The binder, a nanobody, covered a proline-rich, largely hydrophobic stretch near the N-terminus of the minor capsid protein from Sporolactobacillus, where a loop and a short helix led into a strand.

Target sequence: MLIQPIPPILLPNMVQYVAYTGSERYDDTWDDTNPVTIVHVRVDDSSQIKFSNKAETTDFTSMLYIDTKTSNEVISGVERDLSIVPKQKDHIVFNDLTYQIDKVIVLQTDRGVHHYECQLNRV

Starting nanobody: EVQLVESGGGLVQPGGSLRLSCAASGRTDGIKYLGWFRQAPGKGRELVASIERRDGETYYPDSVEGRFTISRDNAKRMVYLQMNSLRAEDTAVYYCAAAARTPSGQSELYWGQGTQVTVSS

Computed backbone of the complex, before any changes:
């Protein structure tokens, strides 16, 4: 049983990734000045996930798929291997809307992490 | 907008061959990837072949590698799936798909209507 990387035709989206930088006295902070573009990812809205119907997904849960081999970072206009490990509280910007990662599911094989499934909610 | 129309589905015996065709029309300049997906009754839609439009790099899952071949003719805006050594588990509705870049830089997936392939003795 060989588990291949997710092929690019299944990962049509790009997002900006904004890292959570901690909590100052009264407020959480994010590195808004250094967003990282990640290409070859997939964002499914709630109607495309496990409920296929729209009514029960009105909590705006979306799923972000990031593949450790197929998804790349764009830094200074150049694609580079993914180095980001998605974490709870980090922000995702997709189609000009900002989301927070509320949960990260790590799909591992005996060869390491295959891909991440990040549950998103609107900020 | 991209429109996709499949043809070539049908009934075939195990071990047989079938060739599916897909014609793309509309705003095809932005297409980066073309592919074939299938959906068996009661199952989700799965990718069985894809091809990068410009350089021809292909992908196949293990279940069909060596038996299925995707190809394209960019001038005719066609993509093909040659299916050889067909098995009963290949029975499904087959869909042509295209990933095309939008002005925002995202890609959208476009789907054909599907063509039935049935492998039965």
């Amino acid at each position: 049983m060989l588990i291949q990387p997710i092929p690019p035709i299944l990962l049509p989206n790009m997002v900006q990734y904004v890292a959570y930088t901690g909590s100052e006295r009264y407020d959480d902070t994010w590195d808004d000045t250094n967003p990282v573009t990640i290409v070859h990812v997939r964002v499914d809205d709630s109607s495309q996930i496990k409920f296929s119907n729209k009514a029960e997904t009105t909590d705006f849960t979306s799923m972000l798929y990031i593949d450790t081999k197929t998804s790349n970072e764009v830094i200074s206009g150049v694609e580079r291997d993914l180095s980001i490990v998605p974490k709870q509280k980090d922000h995702i910007v997709f189609n000009d809307l900002t989301y927070q990662i509320d949960k990260v599911i790590v799909l591992q094989t005996d060869r390491g992490v295959h891909h991440y499934e990040c549950q998103l909610n609107r900020v | 907008e991209v429109q996709l129309v499949e043809s070539g589905g049908g009934l075939v015996q195990p071990g047989g061959s079938l060739r599916l065709s897909c014609a793309a029309s509309g705003r095809t300049d932005g297409i980066k990837y073309l592919g074939w997906f299938r959906q068996a009754p009661g199952k989700g839609r799965e990718l069985v072949a894809s091809i990068e439009r410009r350089d021809g790099e292909t992908y196949y899952p293990d279940s069909v590698e060596g038996r299925f071949t995707i190809s394209r003719d960019n001038a005719k805006r066609m993509v093909y799936l040659q299916m050889n050594s067909l098995r009963a588990e290949d029975t499904a509705v087959y869909y042509c798909a295209a990933a095309a870049r939008t002005p925002s830089g995202q890609s959208e997936l476009y789907w054909g209507q599907g063509t039935q392939v049935t492998v039965s003795s």

Every binding outcome here, like every structure, came from prediction rather than measurement. Residues are numbered sequentially along each chain, not by an antibody scheme.

At the start, the target's Ile9 lay against the binder's Tyr33 (CDR1), Leu47 (framework), Ser50 (CDR2) and Leu109 (CDR3), while the target's Leu10 met framework residues Phe37 and Leu47. CDR2 also reached the target's Gln4 and Pro7, and CDR3 ran along Pro12, Asn13 and Met14. Each trial was built on and compared with the baseline, meaning the best design up to that point.

Trial 1 modified the binder through Y59T+Q106V, and its predicted affinity fell sharply. In the baseline, the binder's Tyr59 rested on the target's Gln4 and Pro7, while its Gln106 hydrogen-bonded to Asn13 and the Met14 backbone and touched Phe94. The variant could not be placed reliably on the target. Threonine lacks the broad ring and valine has no side-chain hydrogen-bonding group, so either substitution could have been responsible.

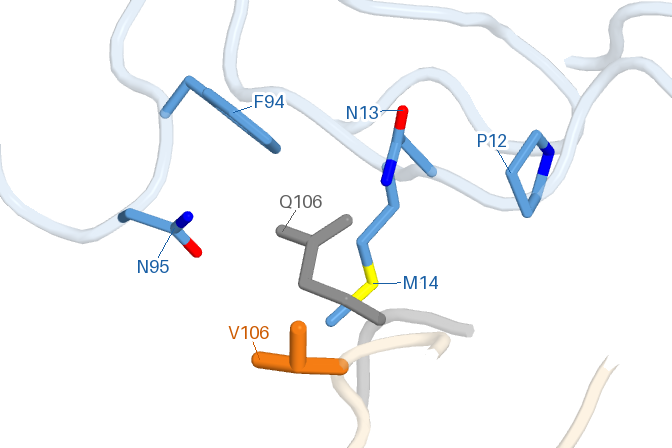
Q106V overlaid on the earlier pose, with the old side chain gray, the new one orange and target residues including Asn13, Met14 and Phe94 blue. Each close-up shows one of several predicted models, with close polar atoms joined by dashes; only those that persist from model to model count as bonds in the text.

Trial 2 introduced Y33L+S50G; relative to the baseline, modelled binding deteriorated badly. The binder's Tyr33 had covered the target's Pro8 and Ile9, and its Ser50 had also touched Ile9. No dependable pose emerged. Shrinking both side chains probably removed too much of the wall around Ile9.

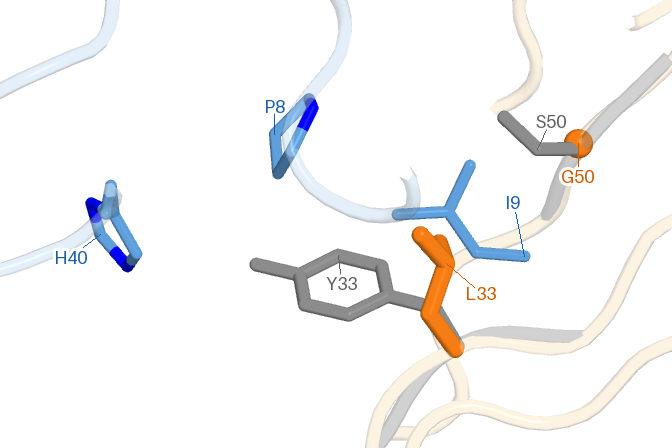
Y33L+S50G overlaid on the earlier pose, beside the target's Pro8, Ile9 and His40.

In trial 3, compared with the baseline, the binder carrying E52D showed a gain in predicted affinity. Neither glutamate nor the shorter aspartate at this CDR2 position kept a steady contact with the target, so the contacts did not explain the gain. E52D was carried forward.

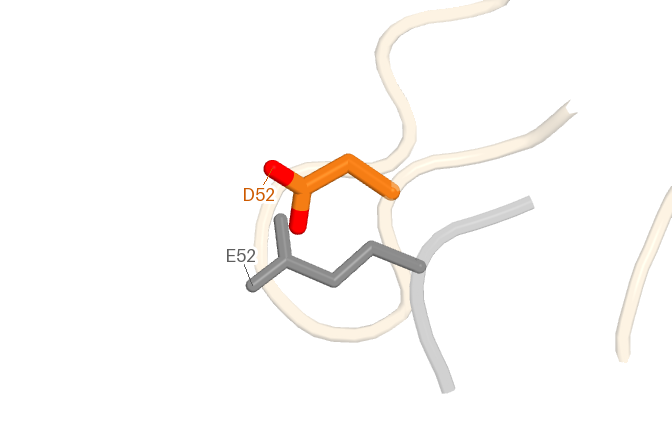
E52D, with no target residue near enough to be drawn.

With S107L+L109Y included in trial 4, the binder was predicted to outbind the baseline. In CDR3, Leu107 preserved the serine's contact and backbone-to-backbone hydrogen bond with the target's Pro12. The binder's Tyr109 still touched Ile9, but now also hydrogen-bonded to its backbone and leaned on Pro12. Aromatic rings pack well on proline, and leucine offers more nonpolar surface than serine, so both may have helped. The pair joined the baseline.

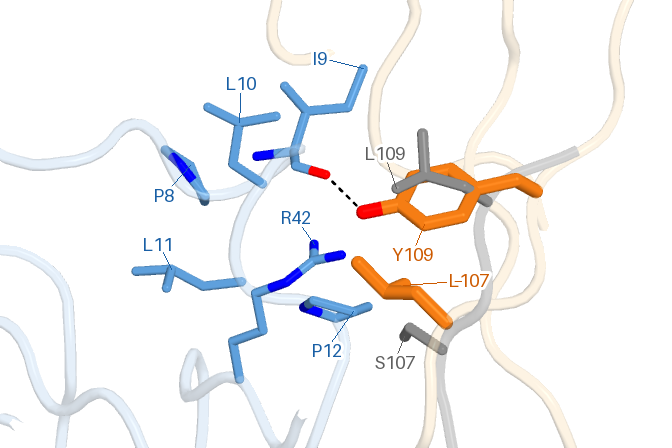
S107L+L109Y beside the target's Pro8 to Pro12 and Arg42.

The verdict on A99H+L107F in trial 5 was greatly reduced binding in the prediction. The binder's Ala99, in CDR3, had only grazed the target's Ile9, while its Leu107 had sat on Pro12. The variant found no convincing position, perhaps because one or both new rings were too bulky to fit.

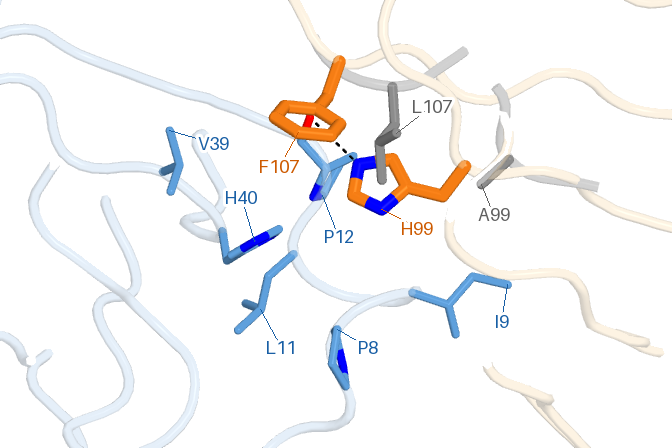
A99H+L107F with target residues including Ile9, Pro12, Val39 and His40.

Trial 6 changed CDR3 through G105R+Q106E, and computed affinity rose. Where the binder's Gly105 had merely brushed the target's Met14, Arg105 reached another patch, lying against Val39, hydrogen-bonding to the Gly77 backbone and forming a salt bridge with Glu79. The binder's Glu106 lost the glutamine's hydrogen bond to Asn13, but still touched Asn13 and Met14 and kept the bond to the Met14 backbone. Elsewhere in the binder, Arg101 gained a salt bridge to Glu79 and Leu107 gained contact with Ile9. Arginine's reach and charge plausibly suited this patch, although neither substitution was tested alone. Both were kept.

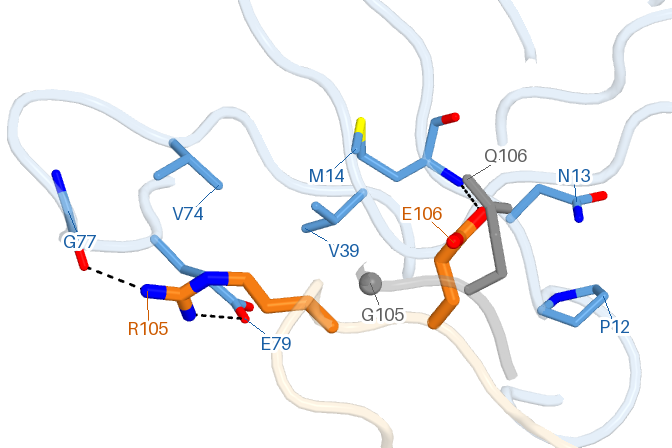
G105R+Q106E with target residues including Asn13, Met14, Val39, Gly77 and Glu79.

Trial 7 introduced G35L; against the baseline, predicted binding deteriorated severely. The binder's Gly35, in CDR1, had been just within reach of the target's Ile9, and the leucine variant had no reliable pose. The absence of a side chain here probably left room that Ile9 needed.

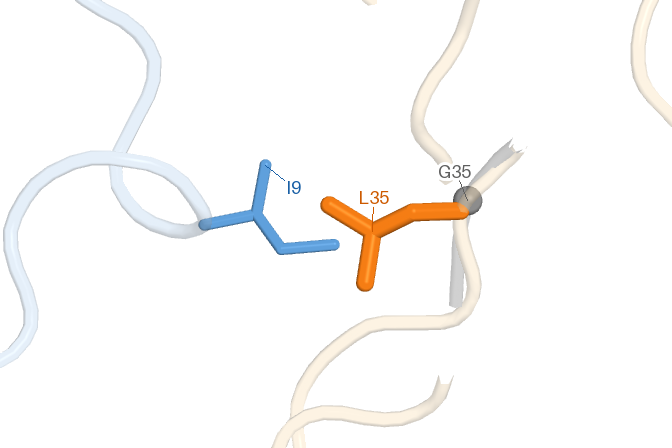
G35L overlaid on the earlier pose, next to the target's Ile9.

Compared with the baseline, the trial 8 binder carrying Y33F+L34K showed a large loss of predicted affinity. In CDR1, Tyr33 had lain on the target's Pro8 and Ile9, whereas Leu34 had scarcely met Ile9. The variant's placement was uncertain. Losing the tyrosine hydroxyl may have mattered, or lysine may have put a charge where nanobodies usually bury a hydrophobic side chain.

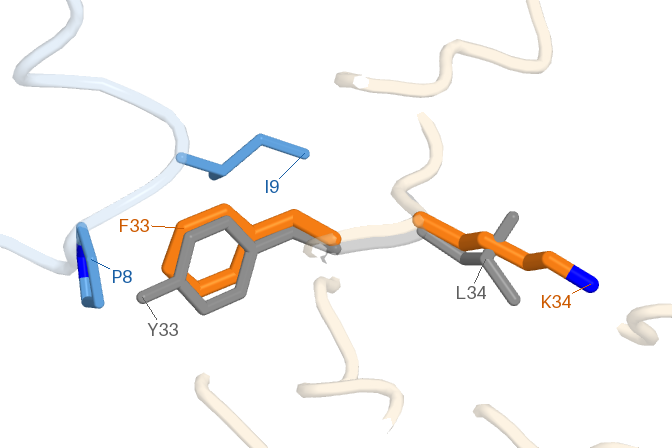
Y33F+L34K overlaid on the earlier pose, with the target's Pro8 and Ile9.

With L34F alone in trial 9, the binder was expected to track the baseline closely. Like leucine, phenylalanine made only marginal contact with the target's Ile9, consistent with a hydrophobic position that mainly served the binder's own fold. The baseline stayed as it was.

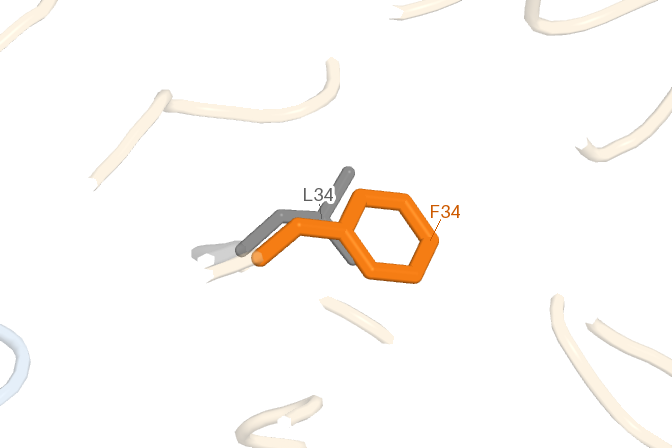
L34F, with no target residue close enough to appear.

For S50E+L107G in trial 10, the computed verdict was much weaker binding. The binder's Ser50 and Leu107 had both touched the target's Ile9, and Leu107 had also held Pro12. No trustworthy complex resulted. Glutamate may have pushed a charge against the hydrophobic helix, while glycine would have removed packing surface and could have loosened CDR3.

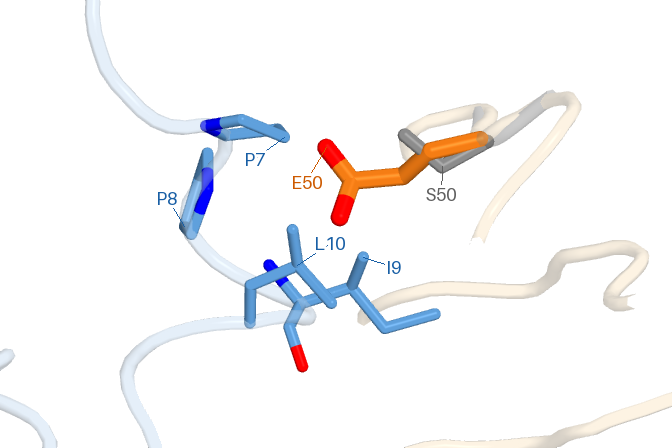
S50E overlaid on the earlier pose, beside the target's Pro7 to Leu10.

Trial 11 altered the binder through Y33V+R105Y, and modelled affinity dropped steeply. The binder's Val33 no longer covered the target's Pro8 and hardly reached Ile9. Its Tyr105 only skimmed Glu79, without the arginine's salt bridge or its contacts with Val39 and Gly77. The pose shifted, and the binder's Glu106 lost its hydrogen bond to the Met14 backbone. The loss likely reflected a poorer fit at both the helix and the acidic patch.

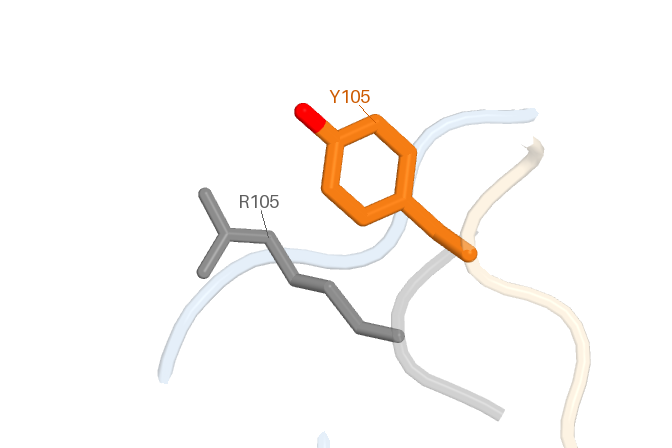
R105Y with the old binder overlaid on the new pose and no target residue near enough to be drawn.

Trial 12 introduced S104M+L107M; relative to the baseline, predicted binding worsened greatly. Position 104 in CDR3 remained at the fringe of the target's Met14. The binder's Met107 retained the packing and backbone bond with Pro12 but touched Pro8 instead of Ile9, and framework Leu47 lost contact with the target's Pro7. Flexible methionine may have fitted less snugly than leucine, though these modest changes only partly explained so large a drop.

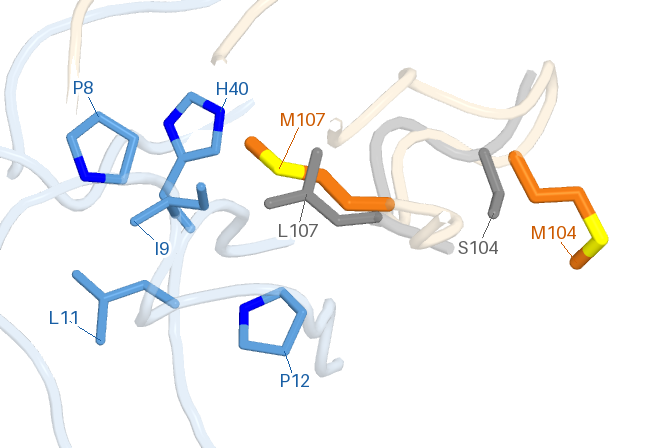
S104M+L107M with target residues including Pro8, Ile9 and Pro12.

In comparison to the baseline, the trial 13 binder carrying L107S+Y109L showed a major loss of computed affinity. This reversal of trial 4 left no well-defined pose. The binder's Leu107 and Tyr109 had each contacted the target's Ile9 and Pro12, and leucine could not replace the tyrosine's hydrogen bond to the Ile9 backbone. The substitutions from trial 6 apparently could not compensate.

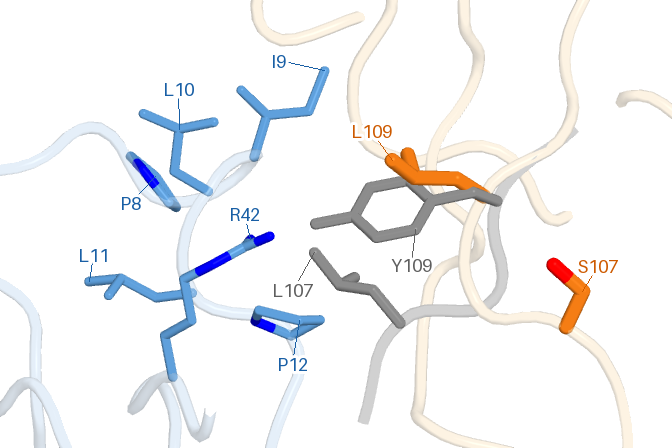
L107S+Y109L overlaid on the earlier pose, with the target's Pro8 to Pro12 and Arg42.

With G35W+Y59H included in trial 14, the binder was predicted to fall far short of the baseline. It could not be positioned with confidence. Tryptophan at binder position 35 probably crowded the target's Ile9, as leucine seemed to have done. Histidine at 59 also offered a smaller, more polar ring to the target's Gln4 and Pro7, but its share could not be separated.

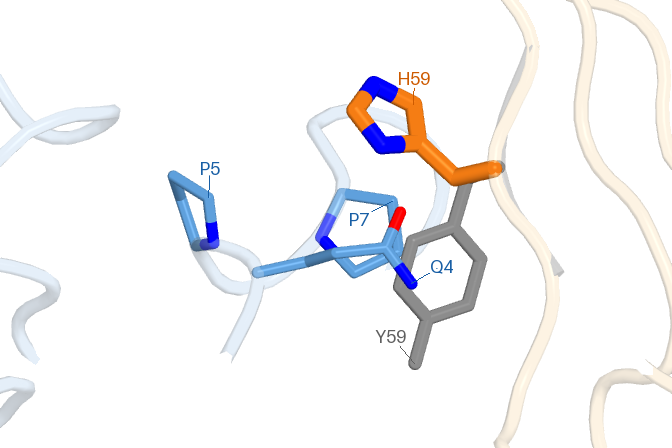
Y59H overlaid on the earlier pose, beside the target's Gln4, Pro5 and Pro7.

The verdict on R101S+E106L in trial 15 was a large reduction in predicted binding. Serine at binder position 101 gave up the arginine's hydrogen bond to the target's His40 and its salt bridge with Glu79. Leucine at 106 still touched Asn13 but lost both packing and hydrogen bonding with Met14. The binder's Arg105 also came away from Val39 and Gly77, and its Leu107 from Ile9, suggesting that much of CDR3 had been unsettled.

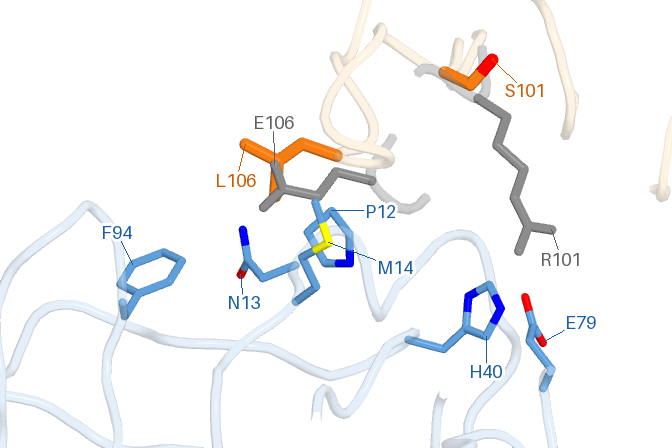
R101S+E106L with target residues including Asn13, Met14, His40 and Glu79.

Trial 16 modified the binder through S104T+L107I, and its expected affinity fell heavily. The binder's Ser104 had made only glancing contact with the target's Met14, while its Leu107 had bridged Ile9 and Pro12. No credible pose remained. Both new residues branch next to the backbone, which may have disfavored the loop shape needed to hydrogen-bond with Pro12.

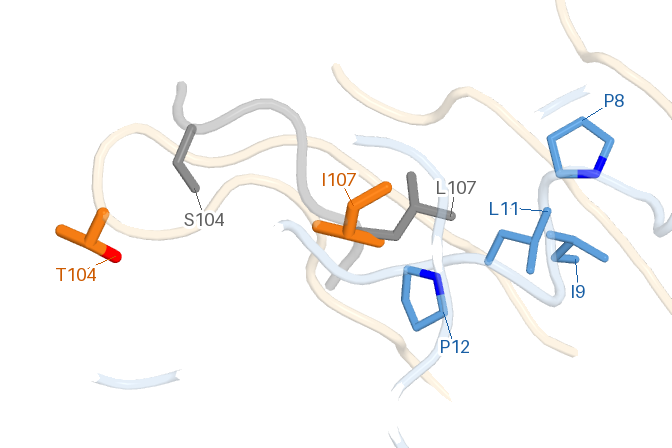
S104T+L107I overlaid on the earlier pose, with the target's Pro8, Ile9, Leu11 and Pro12.

Trial 17 introduced L34F+R101P; relative to the baseline, predicted binding improved. The binder's Phe34 stayed at the edge of the target's Ile9, and its Pro101 lost the arginine's links to His40 and Glu79, so the contacts did not account for the gain. Since L34F alone had been neutral on the same baseline, the result pointed to R101P, by itself or together with Phe34. Proline may have stiffened CDR3 in a suitable shape. Both substitutions were kept.

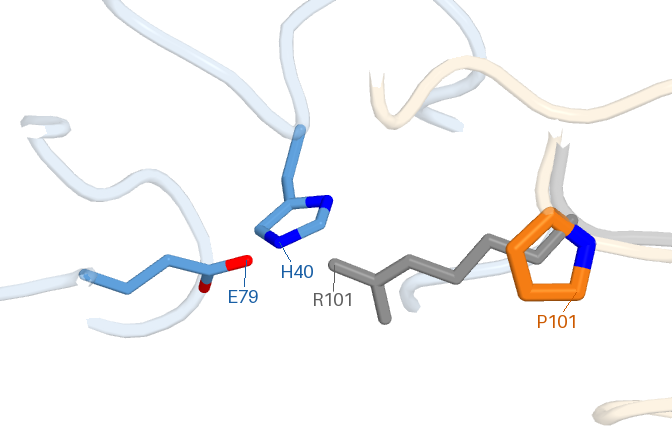
R101P with the target's His40 and Glu79.

The best design overall carried L34F+E52D+R101P+G105R+Q106E+S107L+L109Y. It was predicted to bind far better than the starting nanobody, with a confidently modelled interface.

Final nanobody: EVQLVESGGGLVQPGGSLRLSCAASGRTDGIKYFGWFRQAPGKGRELVASIDRRDGETYYPDSVEGRFTISRDNAKRMVYLQMNSLRAEDTAVYYCAAAAPTPSRELEYYWGQGTQVTVSS

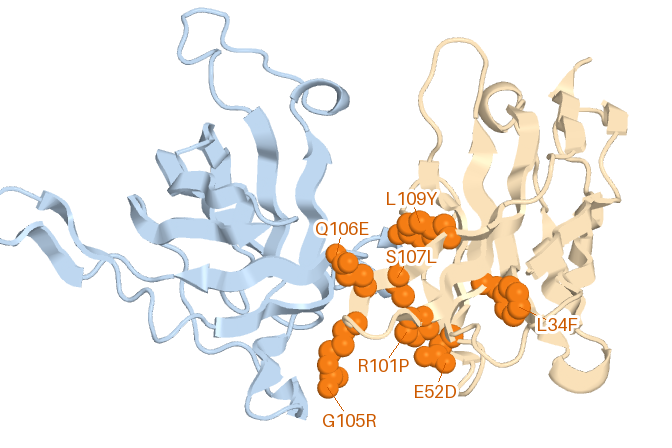
The whole final complex, with the target pale blue, the binder pale orange and the side chains that differ from the start as orange spheres.

Taken together, the predictions favored a close, mostly hydrophobic fit around the target's Pro7 to Pro12. On the binder, this meant tyrosines at 33 and 59, framework Phe37 and Leu47, and small residues beside the target's Ile9, namely Gly35, Ser50 and Ala99. In CDR3 they favored Leu107 and Tyr109, which combined nonpolar packing with hydrogen bonds to the target backbone. They also favored a polar residue at 106 able to bond to the Met14 backbone, and a long, positive arginine at 105 reaching the target's Val39, Val74, Gly77 and Glu79. The binder's Asp52 and, alongside Phe34, Pro101 were preferred without steady target contact.

The clearest thing to avoid in these predictions was bulk at binder position 35. Evidence from paired substitutions also weighed against smaller side chains at 33 or 59, charge at 34 or 50, nonpolar residues at 106, and every replacement tried for Leu107, even its close relatives.